Mutations in a minibinder designed against Bacteroidota ClpS

The surface of ClpS covered by the binder ran along a helix near the target's N terminus, across a loop, and onto another helix and an adjoining strand. The target was the Clp protease adaptor ClpS from Bacteroidota, and the binder was a 91-residue protein with two helices. All structures and outcomes described here came from computational prediction, and none was measured in a laboratory.

Target sequence: MKWWLAESRTQTQVDVAVEVQAETVWKVILYDDDIHTFEEVINQLVKATGCSVGRAEDLSWKVHREGKALVFEDEFEPCFKVQGVLKEIGLVTEIRG

Starting binder sequence: SLEAELKQLEELERQVEKNIEKTTKKIDKLIDLLNQVKKKKKDKKEKEEDIKLLKQIIKLAKKKLKKLKKGEKFVKKELKEVRKEIKKAAQ

Here is the predicted structure of the unmutated complex.
Amino acid sequence: MKWWLAESRTQTQVDVAVEVQAETVWKVILYDDDIHTFEEVINQLVKATGCSVGRAEDLSWKVHREGKALVFEDEFEPCFKVQGVLKEIGLVTEIRG
Amino acid sequence: SLEAELKQLEELERQVEKNIEKTTKKIDKLIDLLNQVKKKKKDKKEKEEDIKLLKQIIKLAKKKLKKLKKGEKFVKKELKEVRKEIKKAAQ
């Protein structure tokens, strides 16, 4: 066997290992608005993500103070579902990869 | 060592096969979501945006699956060669 074939196999083996280990963690970002009350946002965050009321309150305050917050992190499908629930009352959201 | 290389390749084969199954299941779930979105509802513009996003994510997952299947074929070929070399060295 030629050594360049052995080196080529080694590089391809590395490429396969990289592909196996590559994981995308998706993020749901909630943006501030002037339309919704804190109570509405808190309730919808609990509904969408299943977090505690206390966590939802902390996130709602962060959105207010900073203009946005990361509210959920997971695979794409769960993030898409969370975004869908937040959008039910017209909250402005984004999914980032 | 040939034995160390064999063990590494066997673990990689196991991981690739697991990831193929996982990615196939993810694609199936995403297609189900796409169909659910198509059947819903109301706001045409939002619906079209969701369909476009889901189609793009499905395309990316299918691209990953294709790479994984090529990788599986490569790893199985390498295992065959290493096992053959081990057998020769034992004789």

Each mutant was built from the current lead, initially the starting binder, and compared with it. All mutations were in the binder, and target residues are identified as such throughout.

The sequence containing Leu30Arg was predicted to bind the target more tightly. Leu30, in the first helix, had rested against target Phe76, whereas the arginine formed a salt bridge with the adjacent target Glu77. Arginine's long, positively charged side chain probably suited this boundary between aromatic and acidic surface better than leucine did. The mutant became the current lead.

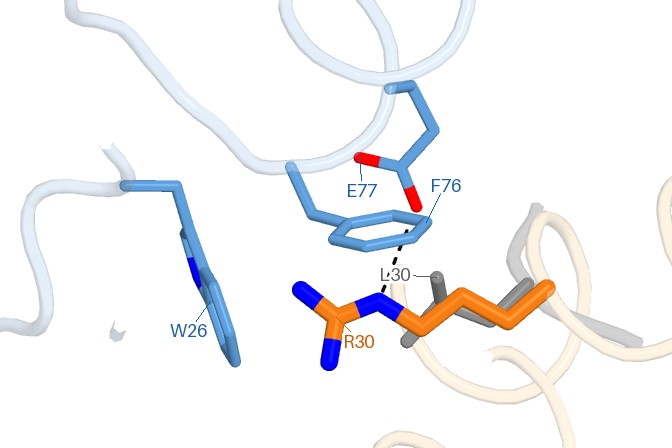
Leu30Arg beside target Trp26, Phe76 and Glu77, with the old side chain in gray, the new one in orange and target residues in blue. Only one of the repeated predictions is pictured each time, with dashes for its possible hydrogen bonds; some don't hold up in repeat predictions, and the text doesn't count them.

The mutant combining Leu53Val and Gly71Ala seemed, in prediction, to bind far less strongly than the current lead. In the second helix, Leu53 had lain against target Phe76 and Phe80, and Gly71 had only grazed target Val16. The mutant could not be placed reliably on the target, so its contacts were unknown. Valine may have been too short for the aromatic rings, or the added methyl group at position 71 may have crowded the interface. Neither mutation was kept.

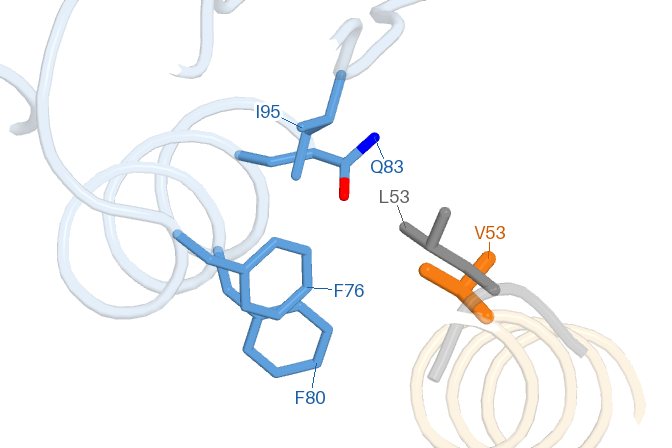
Leu53Val with target Phe76, Phe80, Gln83 and Ile95.

With Ile57Val and Lys67Arg, the computed affinity was much higher than that of the current lead. Val57, in the second helix, retained the isoleucine's contacts with target Trp26 and Phe76. Arg67 lay along target Glu19 as the lysine had, but also formed a salt bridge with it, and binder Arg30 now reached target Phe76. The smaller valine may have let the helices settle closer, and the broad guanidinium group may have engaged the carboxylate more readily, although the two effects could not be separated. Both mutations were carried forward.

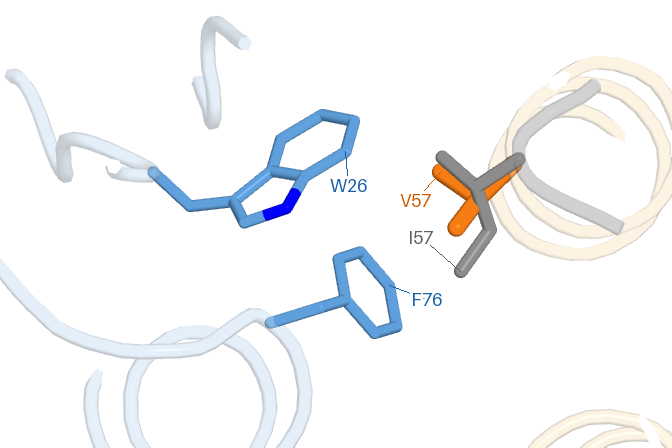
Ile57Val with target Trp26 and Phe76.

Leu54Lys left the predicted affinity far lower. Leu54, in the second helix, had contacted target Phe76 and Phe80, and no dependable binding arrangement emerged without it. Because the mutation was made alone, it gave direct evidence that this position mattered, probably because a charged amine is costly to bury against nonpolar rings. It was discarded.

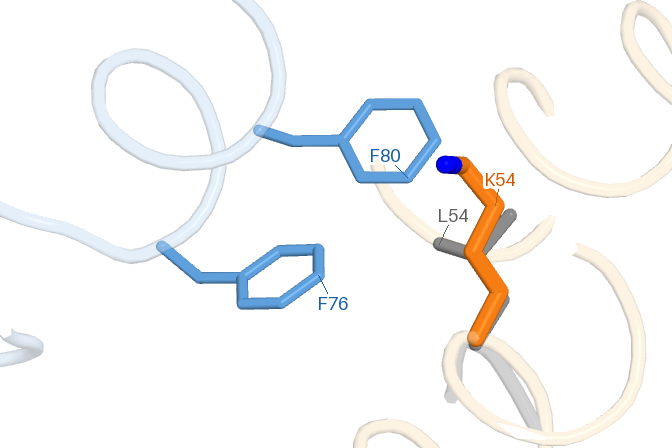
Leu54Lys, with the mutant superimposed on the earlier design's pose, beside target Phe76 and Phe80.

Relative to the current lead, Val16Thr, Asn19Ala, Phe74Lys and Glu78Gln together strengthened the modelled association. In the first helix, Thr16 and Ala19 both stayed against target Val20, although binder Gln15 lost touch with it. In the second, Lys74 kept the phenylalanine's contact with target Thr12 but not with target Gln13. Glu78 had made no lasting contact, whereas Gln78 lay against target Arg9 and Thr12 and hydrogen-bonded to target Gln13. Binder Glu5 also gained a hydrogen bond to target Gln13, and binder Lys64 gained a salt bridge and a backbone hydrogen bond with target Glu19. The set may have seated the binder better along this largely polar helix, but no single mutation could be credited. All four entered the current lead.

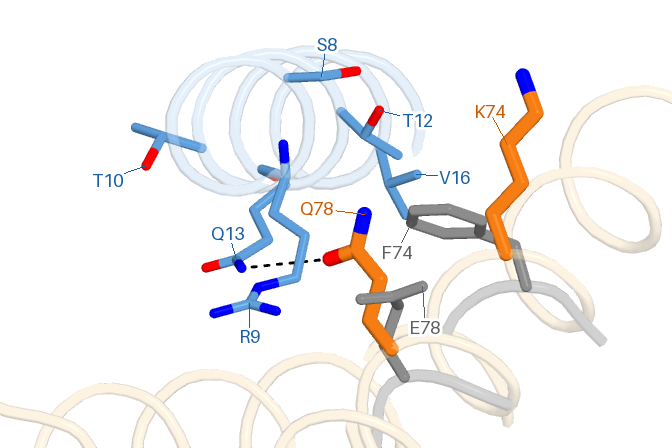
Phe74Lys and Glu78Gln with target Arg9, Thr12, Gln13 and Val16.

The sequence containing Asn35Asp and Lys77Ala was predicted to bind with essentially unchanged tightness. Neither position, one in each helix, engaged the target before or after mutation. Binder Lys26 lost its salt bridge with target Glu23, apparently at little cost. The current lead was retained.

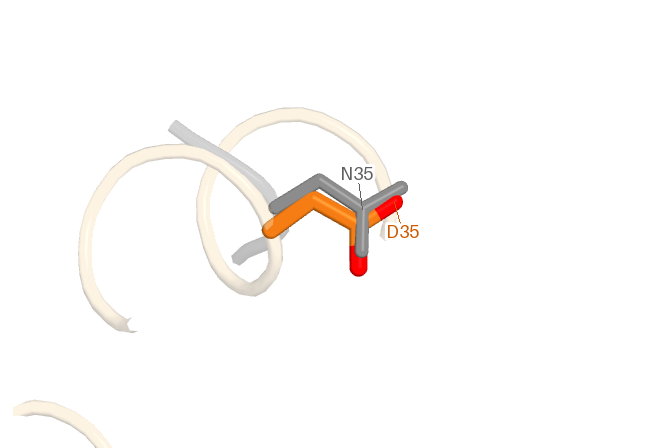
Asn35Asp, with no target residue near enough to be drawn.

The Leu9Ile and Gln78Met mutant appeared in the models to bind about as strongly as the current lead. Ile9, early in the first helix, met target Gln13 as the leucine had. Met78 lay against target Arg9, Thr12 and Gln13, but the hydrogen bonds from binder positions 78 and 5 to target Gln13 were gone. A long, uncharged side chain that covered the surface therefore seemed adequate at position 78, even without hydrogen bonding. The pair was not adopted.

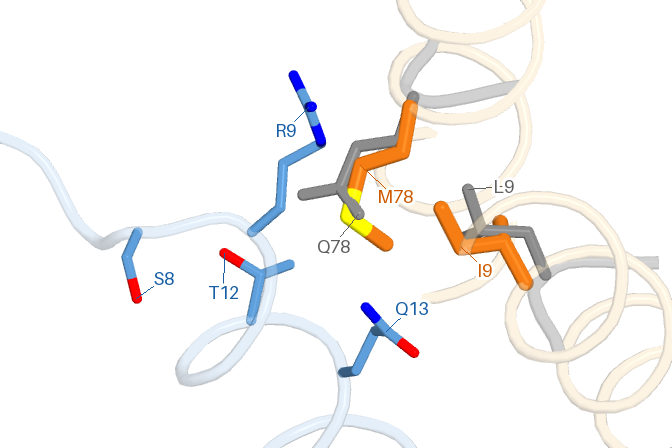
Gln78Met and Leu9Ile with target Ser8, Arg9, Thr12 and Gln13.

For Arg30Val with Lys62Glu, the expected affinity was about the same as that of the current lead. Val30 kept the contact with target Phe76 but could not form the salt bridge with target Glu77, which binder Leu33 now touched. Position 62, in the second helix, stayed clear of the target. The salt bridge thus appeared dispensable in this background, perhaps because nonpolar contact made up for it. Arg30 and Lys62 stayed in place.

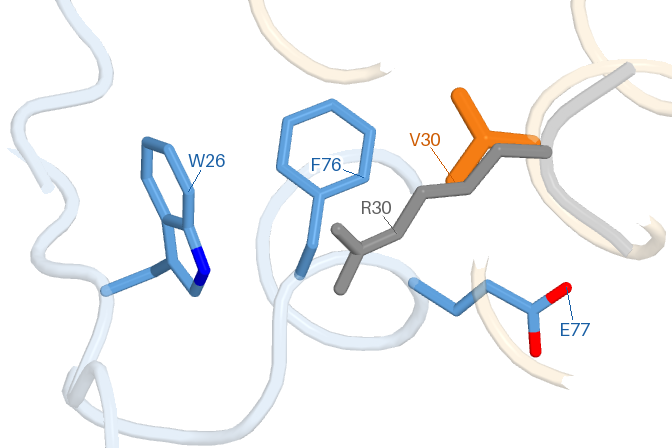
Arg30Val with target Trp26, Phe76 and Glu77.

Leu9His and Leu53Ile together left the computed affinity lower. His9 only brushed target Arg9 and Gln13, where leucine had sat against the latter. Ile53 kept contact with target Phe76 and Phe80 but lost target Ile95, which Leu53 reached in the current lead. Binder Leu60 gained contact with target Trp26, but the binder's Glu5 hydrogen bond and its Glu46 and Lys64 salt bridges disappeared. Branching close to the backbone may have fitted position 53 poorly, as with valine earlier, though the histidine could equally have contributed. The mutant was set aside.

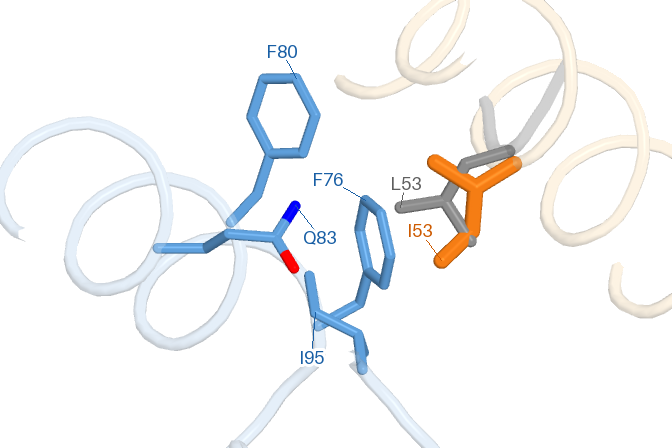
Leu53Ile with target Phe76, Phe80, Gln83 and Ile95.

Leu9Val did not appreciably alter the predicted association. The valine still contacted target Gln13, and binder Gln78 gained a hydrogen bond to the backbone of target Arg9. Together with the isoleucine result, this suggested that position 9 accepted aliphatic side chains of differing size and shape. Leu9 was retained.

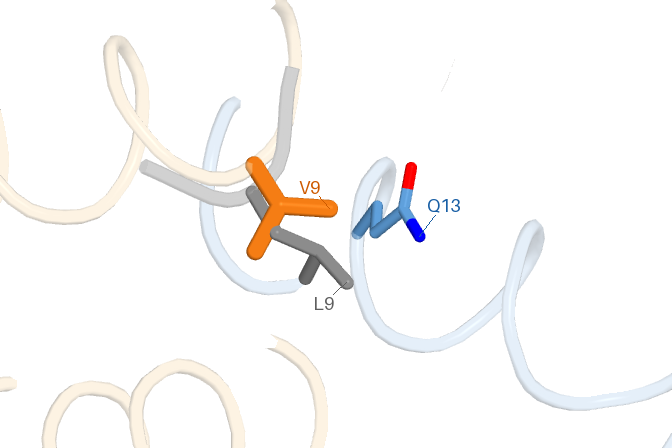
Leu9Val with target Gln13.

The sequence containing Arg67Asp and Leu68Phe was predicted to bind more loosely. Phe68 preserved the leucine's contacts with target Glu19 and Val20, but Asp67 replaced a salt bridge with a negative charge next to target Glu19. Binder Lys64 also lost its salt bridge to that residue and its hydrogen bonds to the backbone of target Glu19 and Ala22. Charge repulsion was the likelier cause, although crowding by the phenylalanine was not excluded. Neither mutation was carried forward.

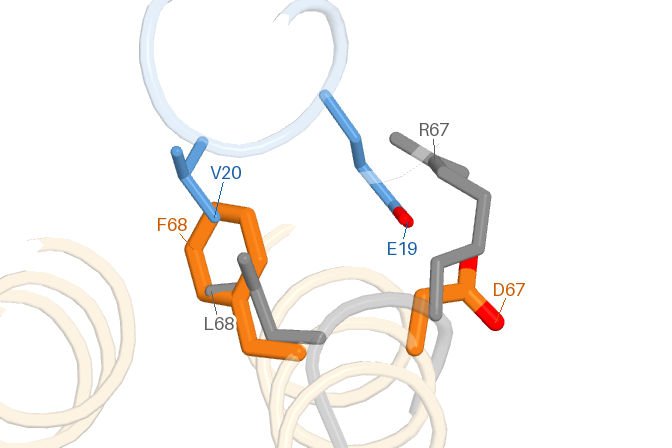
Leu68Phe and Arg67Asp with target Glu19 and Val20.

The Thr24Gln mutant seemed, by computation, to bind about as strongly as the current lead. Neither side chain at this first-helix position made persistent contact with the target, so exchanging one polar residue for another presumably mattered little. The current lead was unchanged.

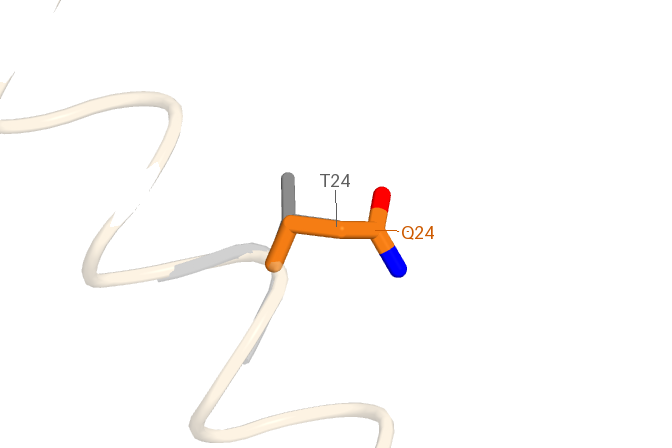
Thr24Gln, which had no target residue within drawing distance.

With Glu5Tyr, Leu9Glu, Leu33Pro and Leu53Lys, the modelled affinity was far lower than that of the current lead. Tyr5 exchanged a salt bridge with target Arg9 and a hydrogen bond to target Gln13 for contact with target Trp3, Trp4 and Gln13, while Glu9 still met target Gln13. Pro33 lost the leucine's contact with target Phe80. Lys53 remained against target Phe76 and hydrogen-bonded to the backbone of target Ile95, but it too no longer covered target Phe80. A proline within the first helix and a charge on the aromatic patch were both plausible causes, and the new tryptophan contacts evidently did not compensate. All four mutations were dropped.

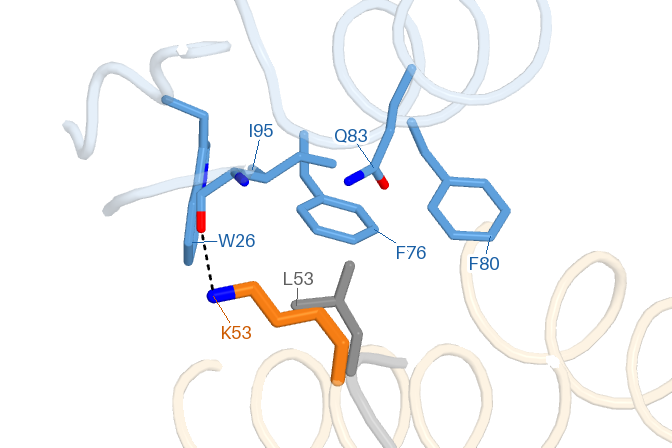
Leu53Lys with target Trp26, Phe76, Phe80, Gln83 and Ile95.

Gln56Ala left the expected affinity about where it was. Although close in sequence to the interface residues of the second helix, position 56 did not engage the target as either glutamine or alanine. The mutation was not kept.

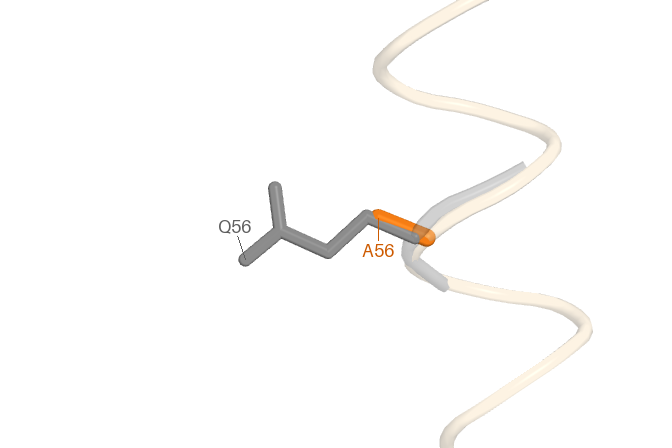
Gln56Ala, with no target residue close enough to appear.

Relative to the current lead, Leu12Val and Arg30Thr weakened the predicted association. Leu12, in the first helix, had spanned target Gln13, Val16 and Ala17, whereas the valine reached only target Val16. Thr30 lost the salt bridge with target Glu77 and made only marginal contact with target Phe76. Binder Lys64 also lost its bonds to target Glu19. Since valine had been tolerated at position 30 without the salt bridge, reduced nonpolar contact at one or both positions was the more plausible explanation. The pair was rejected.

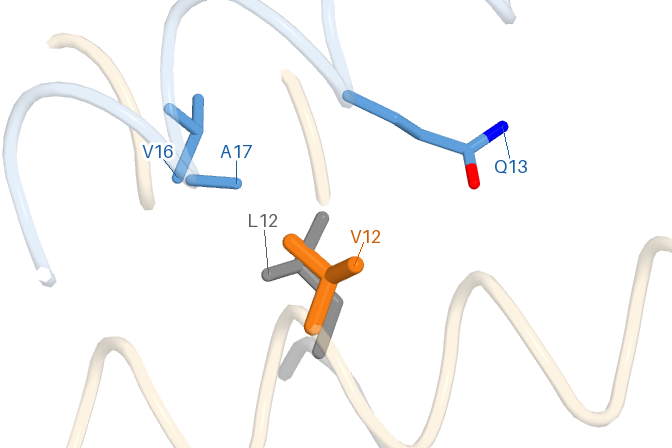
Leu12Val with target Gln13, Val16 and Ala17.

The sequence containing Leu12Ala and Ala19Arg was computed to bind more loosely. Ala12 kept none of the leucine's contacts. Arg19 retained contact with target Val20 and added a salt bridge with target Glu23 and hydrogen bonds to the backbone of target Val20 and Ala22. However, binder Thr16 left target Val20, and binder Glu5 and Gln78 lost their hydrogen bonds to target Gln13. Shortening position 12 had again accompanied a loss, suggesting that its bulk mattered, although the arginine might itself have displaced the helix. Neither mutation was adopted.

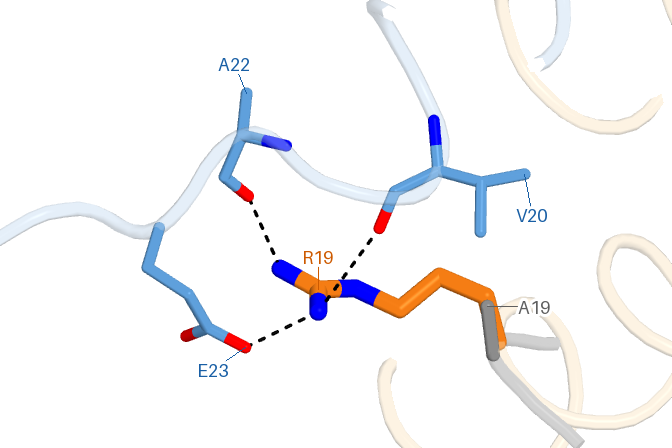
Ala19Arg with target Val20, Ala22 and Glu23.

The Ala61Phe mutant appeared, in prediction, to bind less strongly than the current lead. Ala61, in the second helix, had made no consistent contact with the target, and the phenylalanine reached target Trp26. This added contact did not explain the loss, though the large ring may have strained the local fit. Ala61 was retained.

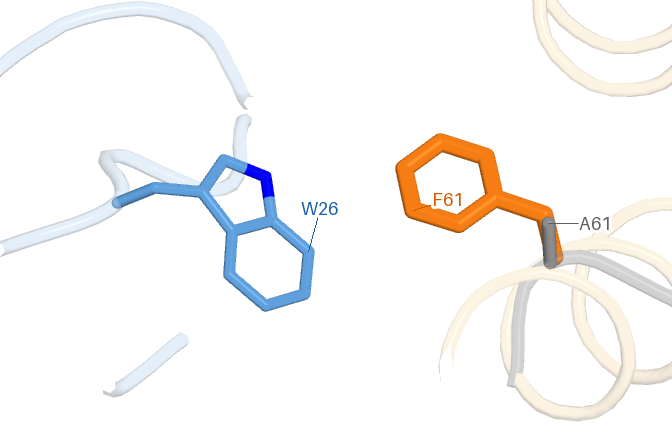
Ala61Phe with target Trp26.

For Lys26Asp, Arg30Val, Glu72Lys and Gln78Leu together, the predicted affinity was lower than that of the current lead. Lys26, in the first helix, had formed salt bridges with target Glu23 and Glu75, whereas Asp26 brought a negative charge close to the latter. Binder Lys22 switched from target Glu23 to target Glu75. Val30 again contacted target Phe76 without a salt bridge, and position 72 remained off the interface. Leu78 kept target Arg9 and Thr12 but lost target Gln13. Given the earlier tolerance of Val30, repulsion at position 26 was a likely contributor, possibly along with the shorter reach of Leu78. The mutant was discarded.

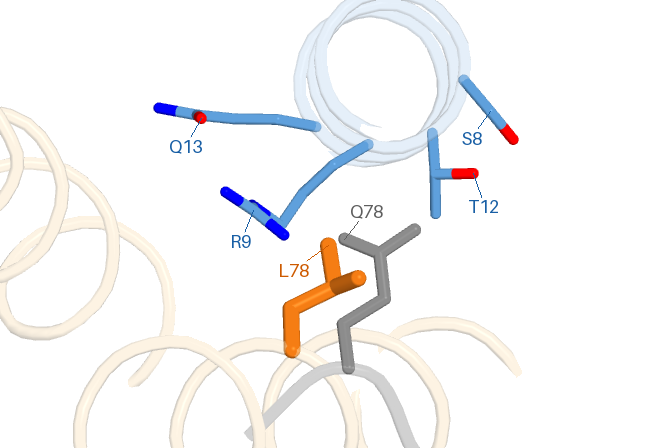
Gln78Leu with target Ser8, Arg9, Thr12 and Gln13.

Glu5Leu and Asp50Trp left the modelled affinity lower. Leu5 touched target Arg9 but gave up the salt bridge with it and the hydrogen bond to target Gln13. Trp50, in the second helix, lay against target Phe80 and Gly84, but the aspartate's salt bridge with target Lys87 was lost, as was that of binder Glu46. Replacing acids that faced basic target residues probably cost more than the nonpolar contacts returned, although the two sites were not tested separately. The current lead was retained.

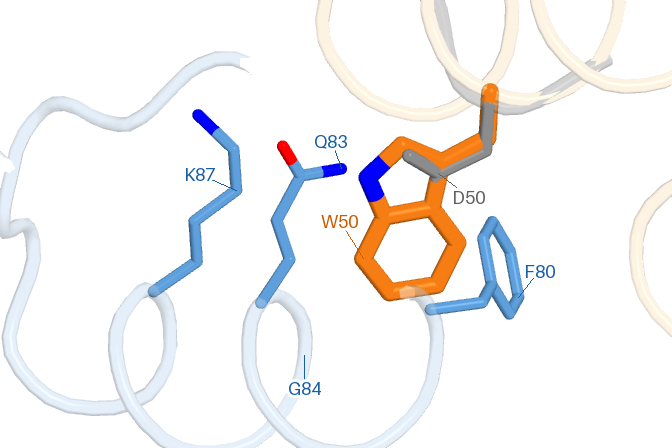
Asp50Trp with target Phe80, Gln83, Gly84 and Lys87.

The best design overall carried Val16Thr, Asn19Ala, Leu30Arg, Ile57Val, Lys67Arg, Phe74Lys and Glu78Gln. It was predicted to bind far more strongly than the starting binder, and its interface was modelled with confidence.

Final binder sequence: SLEAELKQLEELERQTEKAIEKTTKKIDKRIDLLNQVKKKKKDKKEKEEDIKLLKQVIKLAKKKLKRLKKGEKKVKKQLKEVRKEIKKAAQ

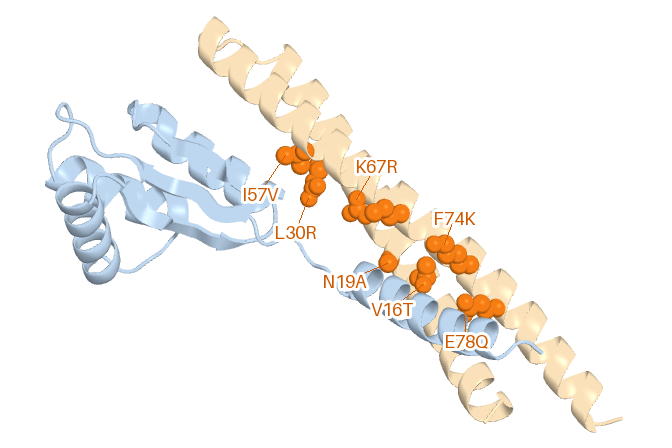
The final complex, with the target in pale blue, the binder in pale orange and side chains that differ from the start as orange spheres.

Overall, the predictions favored aliphatic coverage of the patch formed by target Trp26, Phe76, Phe80 and Ile95, supplied by binder Leu33, Val37, Leu53, Leu54 and Val57. The case for leucine was clearest at position 54, while position 53 was only ever changed alongside others. At the patch's edge, position 30 accepted arginine or valine, both of which contacted target Phe76. Along the target's N-terminal helix, the preferred designs had leucine at binder position 12, an aliphatic residue at 9, and a long uncharged residue such as glutamine or methionine at 78.

Around these contacts, the predictions favored complementary charge. Binder Lys22 and Lys26 faced target Glu23, with Lys26 also reaching target Glu75, and binder Lys64 and Arg67 faced target Glu19. Binder Glu46 and Asp50 met target Lys87, and binder Glu5, Glu81 and Glu85 met target Arg9. They disfavored charged residues on the aromatic patch, acids at binder positions 26 and 67, proline at 33, shorter or beta-branched side chains at 12 and 53, and large aromatics at 50 and 61, although only Leu54Lys and Ala61Phe among these were tested alone.